# Designing a minibinder against an ABC transporter ATPase

A protein surface that mixes oily side chains with charged ones poses a chemical problem: a binder has to shield the former from water without leaving the latter stranded. The surface here belonged to an ABC transporter ATPase from Flavobacteriales, possibly a single domain of it, and the binder was a helical protein of 88 residues. All structures and binding effects were computed rather than measured, so they may be mistaken.

Target sequence: MKVAFDKLPLEAKVWMYQTNSFITSEMESRINQFGDEFLMNWESHGIPVEGSIDVLKGHFIRIAAFTDEPSMCGRAQDAQVNLVKQLEVDLHIQLMDRLLLAFQGLEELNFVEMSNVADGINSGSIKAETVFYNNLVGSKEEFVAAWEVSASSSWLDRFF

Starting binder: MSEEKSEEEKLLEEMRRQEELLFQFFVNLIFKEIRKKKKLTEEDIADYAADIEDFLENLPISSEFKEKLKKKYMKEFLKEVKKKLKKQ

Modelled complex:
């Protein structure tokens, strides 16, 4: 059941996906079309999941979900992963590379492989104040507080 | 009969592997800090353990897999702590 993100409770579960490909307006429209159909049929233990799917910054897909149940069932969680895989195929983009980190550049996002992060910080191309997109957030509360933060305000603070 | 892994199950396993690689990277950062400490205190040990657990809790994986990773990496953490305490 589609529910706008701002209407979901703070405990709503969040999954962040990113791509280093730019998501065009046409691609976003297709994501919204597939997403709306998915949300219409999304259930956990036979109960409709209240959810939203949104494109952010031309590079991220935020999937959020709430149920009154203590935990969402594994089939419901797997269903959103399958949606993301379907989007990868239909749009010809990668959304599931968890070892690619996104930082705000001058006019566009800079994507850095995990293995290169230390070198980027040592060279000064990634600074403590550089905006980092922390896709490890798992709830709406964490997303609002900690998704878009300075690198030193994230788990990367240990480099600084 | 249906031991065959579905395409969905293969995708989930790949995601878990990448999440574990990310977690291992973070834990190794903690181990480097432990090795550099002049003196490792009980408060430091508790803080590092909490940092490892907090990072793990935020991974987008099942609670069952989180428990598996916690057991594995907390064992390694304790080994690093014991090694450090013997040297100081």
């Amino acid at each position: 059941m589609k529910v706008a993100f701002d209407k979901l409770p703070l405990e709503a579960k969040v999954w962040m996906y990113q791509t280093n490909s730019f998501i065009t307006s046409e691609m976003e429209s297709r994501i919204n079309q597939f997403g709306d159909e998915f949300l219409m049929n999304w259930e956990s233990h036979g109960i409709p999941v209240e959810g939203s799917i949104d494109v952010l910054k031309g590079h991220f897909i935020r999937i959020a979900a709430f149920t009154d149940e203590p935990s969402m069932c594994g089939r419901a969680q797997d269903a959103q992963v399958n949606l993301v895989k379907q989007l990868e195929v239909d749009l010809h983009i990668q959304l599931m590379d968890r070892l690619l980190l996104a930082f705000q550049g001058l006019e566009e996002l800079n994507f850095v492989e995990m293995s290169n992060v230390a070198d980027g910080i040592n060279s000064g191309s990634i600074k403590a104040e550089t905006v980092f997109y922390n896709n490890l957030v798992g709830s709406k509360e964490e997303f609002v507080a900690a998704w878009e933060v300075s690198a030193s305000s994230s788990w990367l603070d240990r480099f600084f | 009969m249906s031991e065959e892994k579905s395409e969905e199950e293969k995708l989930l396993e790949e995601m878990r592997r990448q999440e574990e690689l990310l977690f291992q990277f973070f834990v190794n950062l903690i181990f480097k800090e432990i090795r550099k400490k002049k003196k490792l205190t009980e408060e430091d040990i508790a803080d590092y353990a909490a940092d490892i657990e907090d990072f793990l809790e935020n991974l987008p994986i099942s609670s069952e897999f989180k428990e598996k990773l916690k057991k594995k990496y907390m064992k390694e953490f304790l080994k690093e702590v014991k090694k450090k305490l013997k040297k100081q």

Each design mutated the running best, initially the starting binder, and was compared with it. Mutations always refer to the binder.

## 1. L11Q

The thing to know about L11Q is that it was predicted to weaken the interaction. Leu11, in the binder's first helix, had rested against the target's Val81, Lys85 and Met96, whereas glutamine found no lasting partner. A polar amide was probably a poor match for these greasy surfaces, which include the hydrocarbon stem of lysine. Leucine stayed.

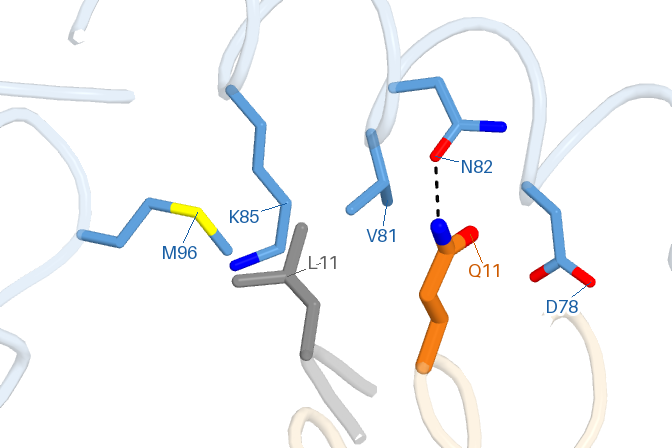
L11Q near the target's Val81, Lys85 and Met96, with the old side chain gray, the new one orange and target residues blue. Dashes in these pictures mark polar contacts in a single prediction; the text follows the consensus of the predictions, so the two can differ.

## 2. L29D

L29D against the running best was a predicted tie. Aspartate kept this first-helix position's contact with the target's Phe159 and added a salt bridge to its Arg158, while the binder's Phe25 lost touch with Phe159. The new ion pair may only have repaid the cost of taking a charge out of water. The mutation was not kept.

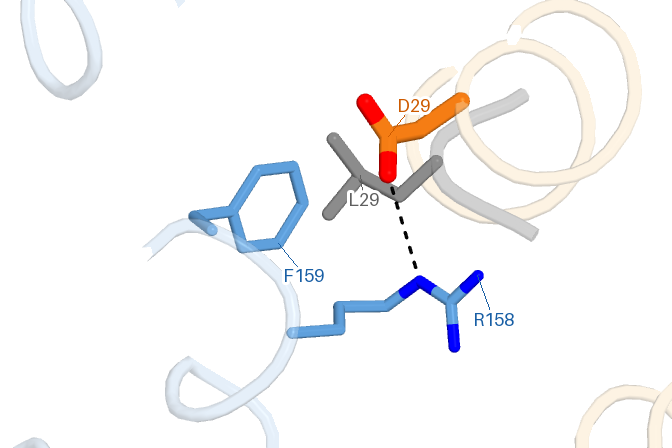
L29D beside the target's Arg158 and Phe159.

## 3. F55Y

The F55Y variant was expected to be less able to bind. Phe55, in the second helix, had lain against the target's Leu136 and Trp155. With tyrosine, the binder could not be placed reliably, so there were no new contacts to interpret. The added hydroxyl may have been hard to accommodate in a nonpolar spot, and phenylalanine remained.

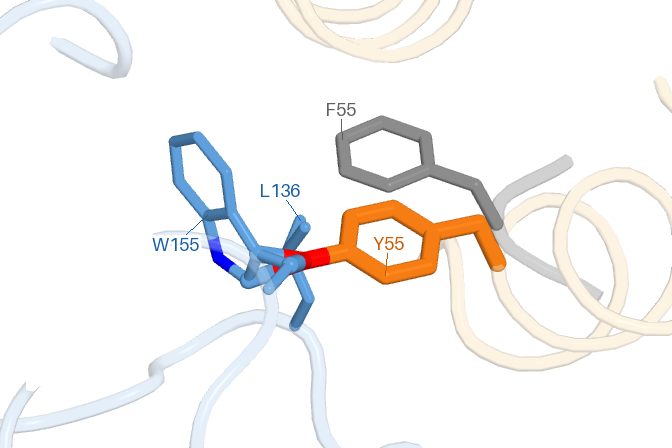
F55Y with the target's Leu136 and Trp155.

## 4. E8L

Relative to the running best, E8L was predicted to bind better. Glu8, early in the first helix, had hydrogen-bonded to the target's Asn82 but also sat near the negative charge of its Asp78. Leucine only grazed those residues, so the gain more likely came from removing repulsion than from new packing. This design became the running best.

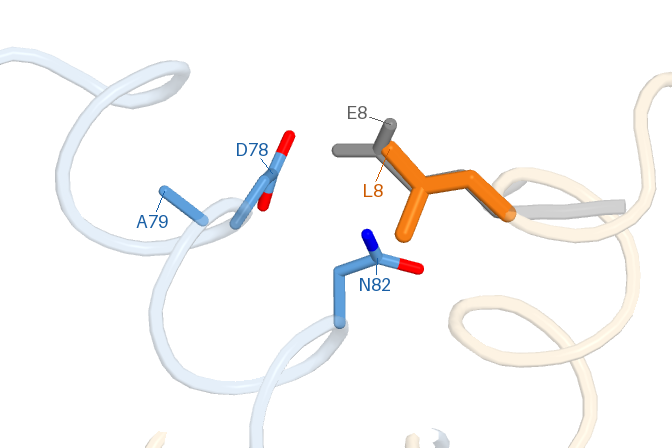
E8L near the target's Asp78 and Asn82.

## 5. L21G and P60V

With L21G and P60V together, predicted binding weakened. Leu21 in the first helix had leaned on the target's Leu99, which glycine scarcely reached. In a binder loop, Pro60 had touched the target's Arg98, while valine met its Trp15 instead. Glycine gives up nonpolar surface and tends to loosen helices, but either mutation could have been responsible. Neither was kept.

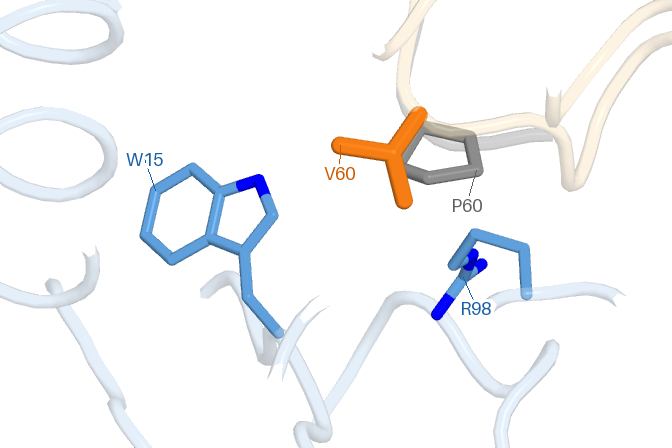
P60V with the target's Trp15 and Arg98.

## 6. F25Y

F25Y was expected to weaken the interaction. Phe25 in the first helix had nestled among the target's Met114, Trp155 and Phe159; tyrosine kept Met114 but traded the aromatic partners for Ser115. Nearby, the binder's Leu22 gained the target's Leu99 but lost Leu136 and Trp155. Accommodating the hydroxyl in these surroundings seemed to disturb the neighboring packing, and the running best was unchanged.

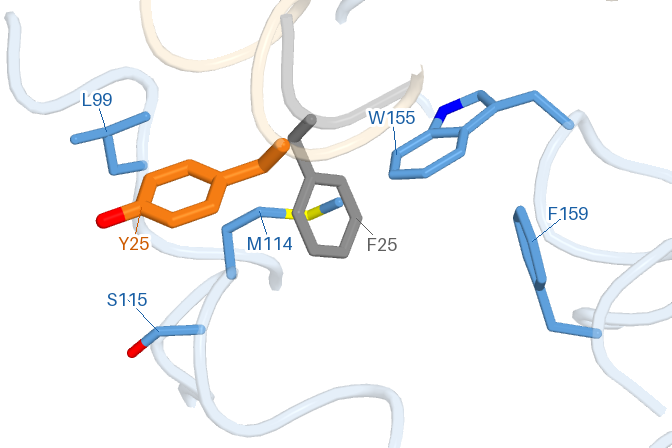
F25Y among the target's Met114, Ser115, Trp155 and Phe159.

## 7. R16E

Between R16E and the running best, the prediction was a draw. Neither arginine nor glutamate at this first-helix position made lasting contact with the target, which probably explains why even a charge reversal mattered so little. Arginine was retained.

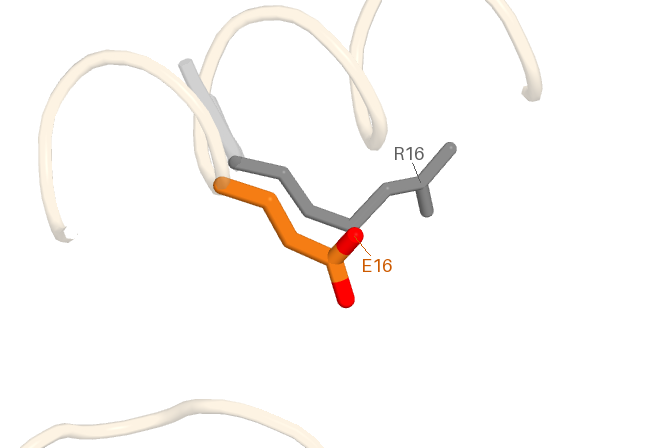
R16E, with no target residue close enough to be drawn.

## 8. L11K and D51Q

The variant carrying L11K and D51Q was modelled as a poorer binder. Lys11 kept the target's Lys85 and Met96 and formed a salt bridge with its Glu88, but let go of Val81. In the second helix, Gln51 replaced aspartate's salt bridge to the target's Arg158 with a hydrogen bond. Lost nonpolar contact, weaker charge pairing or both could explain the result. The pair was dropped.

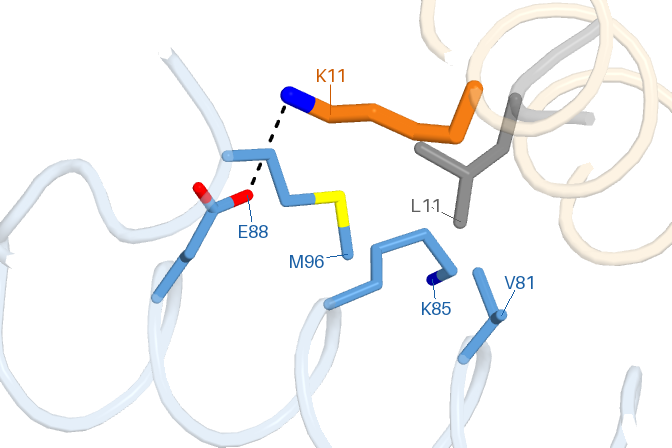
L11K with the target's Val81, Lys85, Glu88 and Met96.

## 9. E57Q

Compared with the running best, E57Q was expected to bind about the same. This second-helix position had no persistent target partner as either glutamate or glutamine, so removing its charge apparently changed little at the interface. The mutation was not carried forward.

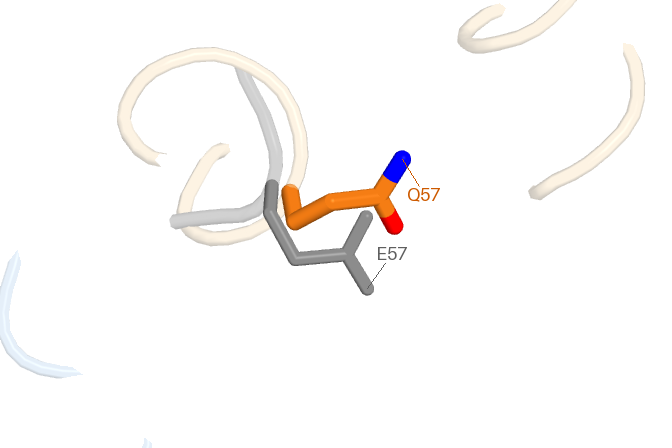
E57Q, with no target residue near enough to appear.

## 10. L11K and N58A

With L11K and N58A, computed binding fell sharply. Lys11 again exchanged the target's Val81 for a salt bridge with its Glu88. Asn58 in the second helix had brushed the target's Leu136 and Glu142, while alanine brushed only Leu136, and the binder's Leu22 lost Leu136. The larger drop than in design 8 hinted that Asn58 mattered more than its light contacts suggested, though neither mutation was tested alone. Both were discarded.

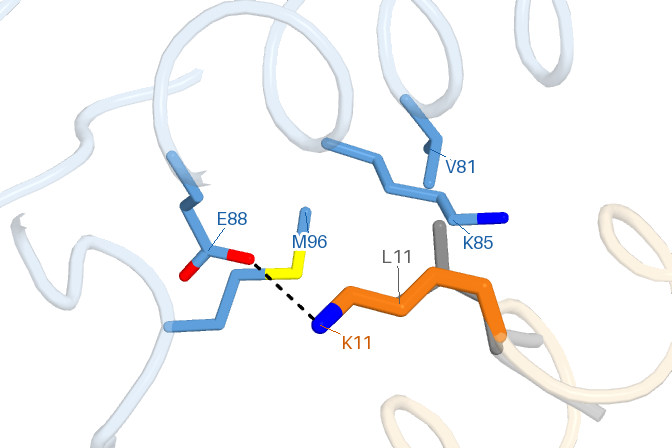
L11K beside the target's Val81, Lys85, Glu88 and Met96.

## 11. M15F

The point about M15F is that it weakened the modelled interaction. Met15 in the first helix had fitted against the target's Val81 and Met96; phenylalanine kept Val81 but met the target's Tyr17 in place of Met96. The binder's Gln18 also lost its hydrogen bond to the backbone of target Arg98, and Leu22 lost Trp155. A rigid ring may have displaced the helix where flexible methionine could adapt. Methionine stayed.

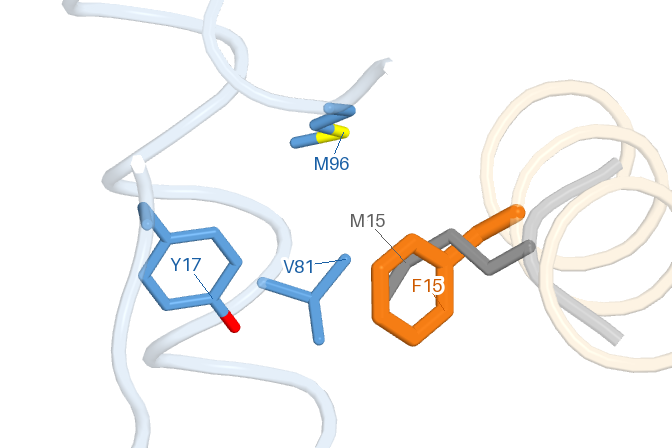
M15F near the target's Tyr17, Val81 and Met96.

## 12. F25Y and L29A

F25Y with L29A against the running best gave a predicted advantage to the variant. Tyr25 again touched the target's Met114 and Ser115, and Ala29, one helical turn away, touched its Arg158 as well as Phe159. This time the binder's Leu22 gained Leu99 without surrendering Leu136 or Trp155.

Since F25Y alone had fared worse on the same background, adding L29A reversed the outcome, perhaps by giving the helix room to settle with tyrosine in place. Alanine was never tried alone, so whether tyrosine helped remained unknown. Both mutations entered the running best, joining E8L.

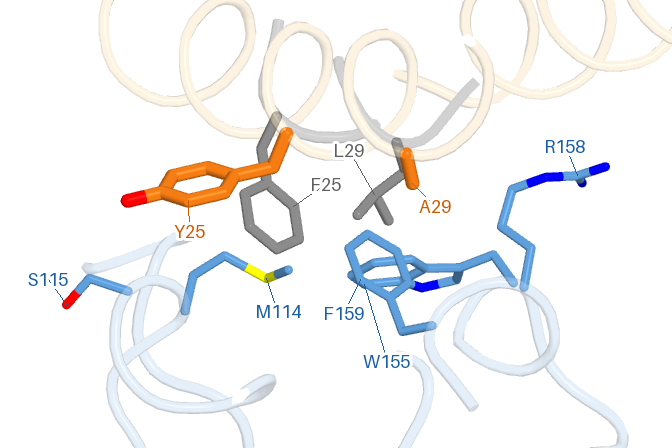
F25Y and L29A with the target's Met114, Ser115, Trp155, Arg158 and Phe159.

## 13. Y48R

The Y48R variant was predicted to be just as able to bind. Tyr48 in the second helix had only skimmed the target's Arg158. Arginine brought a like charge near it, while the binder's Leu59 picked up the target's Leu136. Water may have screened the repulsion, or the new contact may have offset it. Tyrosine was retained.

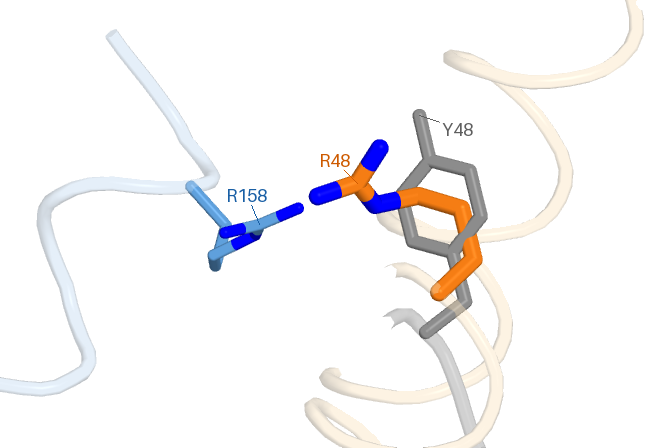
Y48R next to the target's Arg158.

## 14. Q18T and Y25W

Relative to the running best, Q18T with Y25W was predicted to bind worse. In the first helix, the shorter Thr18 still touched the target's Arg98 but lacked glutamine's hydrogen bond to its backbone. Trp25 spread across the target's Met114, Val117, Trp155 and Phe159, yet the binder's Leu22 lost Leu136 and Trp155. The missing bond or crowding by the larger ring could each have hurt, and neither mutation was kept.

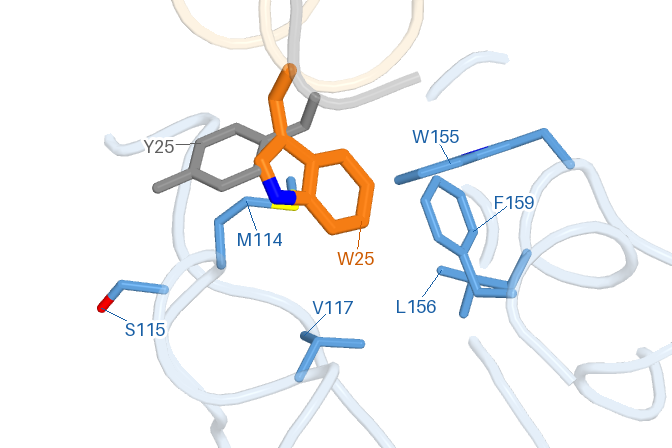
Y25W among the target's Met114, Val117, Trp155 and Phe159.

## 15. E19R

With E19R, binding was predicted to weaken. Glu19 in the first helix had lain along the target's Arg98 and formed a salt bridge with it. Arginine kept the contact but set two positive charges side by side, and the binder's Leu22 lost the target's Leu99. Repulsion was a plausible cause, and the running best stood.

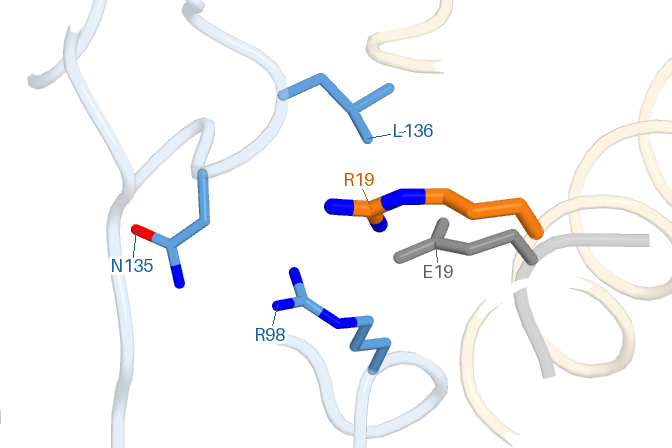
E19R near the target's Arg98, Asn135 and Leu136.

## 16. L22A

L22A was computed to weaken the interaction greatly. From the first helix, Leu22 had reached the target's Leu99, Met114, Leu136 and Trp155, whereas alanine reached only Met114. Trimming the side chain probably left a cavity in the middle of this hydrophobic cluster. Leucine stayed.

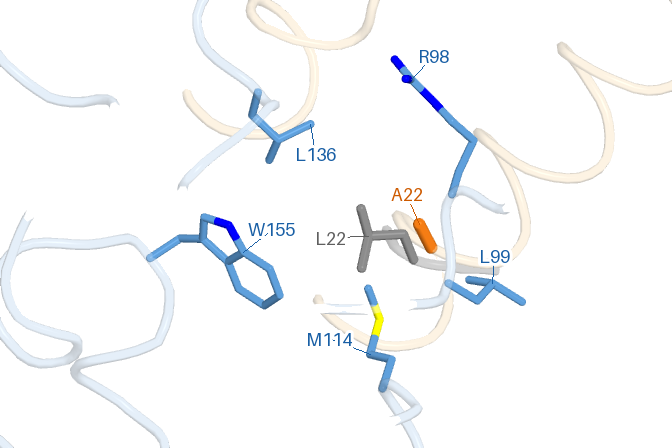
L22A surrounded by the target's Leu99, Met114, Leu136 and Trp155.

## 17. E19N

E19N against the running best came out in the variant's favor for predicted binding. Asparagine stayed against the target's Arg98 but gave up glutamate's salt bridge, so the contacts alone did not explain the gain. Perhaps the ion pair had not repaid its cost in lost hydration, while a neutral amide avoided both that cost and the repulsion seen with arginine. This design became the running best.

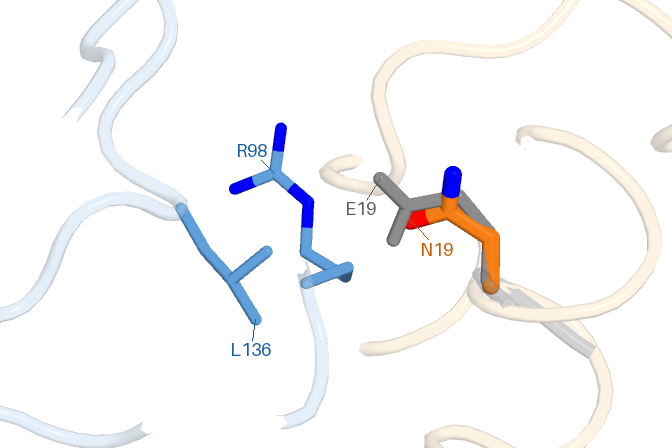
E19N with the target's Arg98 and Leu136.

## The resulting binder

The best design overall carried E8L, E19N, F25Y and L29A. It was predicted to bind far better than the starting binder, and its interface was modelled with confidence.

Final sequence: MSEEKSELEKLLEEMRRQNELLFQYFVNAIFKEIRKKKKLTEEDIADYAADIEDFLENLPISSEFKEKLKKKYMKEFLKEVKKKLKKQ

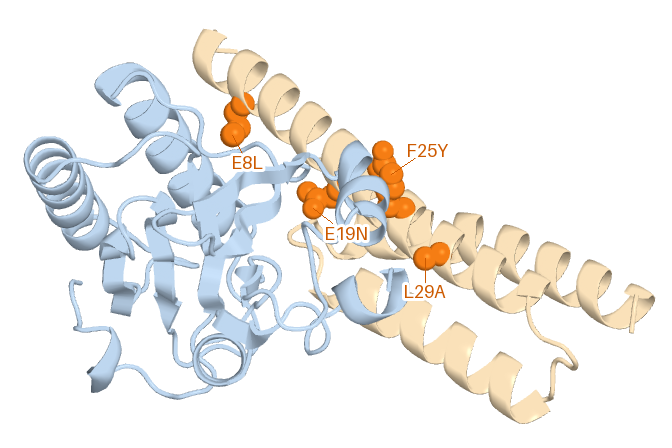
The final complex, with the target pale blue, the binder pale orange and the side chains that differ from the start as orange spheres.

## What this target wants

The predictions favored a well-filled hydrophobic center, with binder Leu22 among the target's Leu99, Met114, Leu136 and Trp155, and Phe55 alongside. Near the target's Val81, they preferred Leu11 to glutamine and flexible Met15 to phenylalanine. Tyrosine at binder position 25 was favored only with a small alanine at 29.

Near target charges, the predictions favored neutral side chains at two binder positions: Leu8 beside Asp78 and Asn19 beside Arg98. The best design also kept Gln18's hydrogen bond to the Arg98 backbone, salt bridges from Glu33 and Asp51 to Arg158, and nonpolar contacts from Leu21 and Phe26, although none of these was tested in isolation. Binder positions 16, 48 and 57 tolerated the changes tried.

The predictions argued against shrinking Leu22, adding a hydroxyl to Phe55, making position 11 polar or putting arginine at 19. They also gave no reason to assume that an extra salt bridge would improve binding.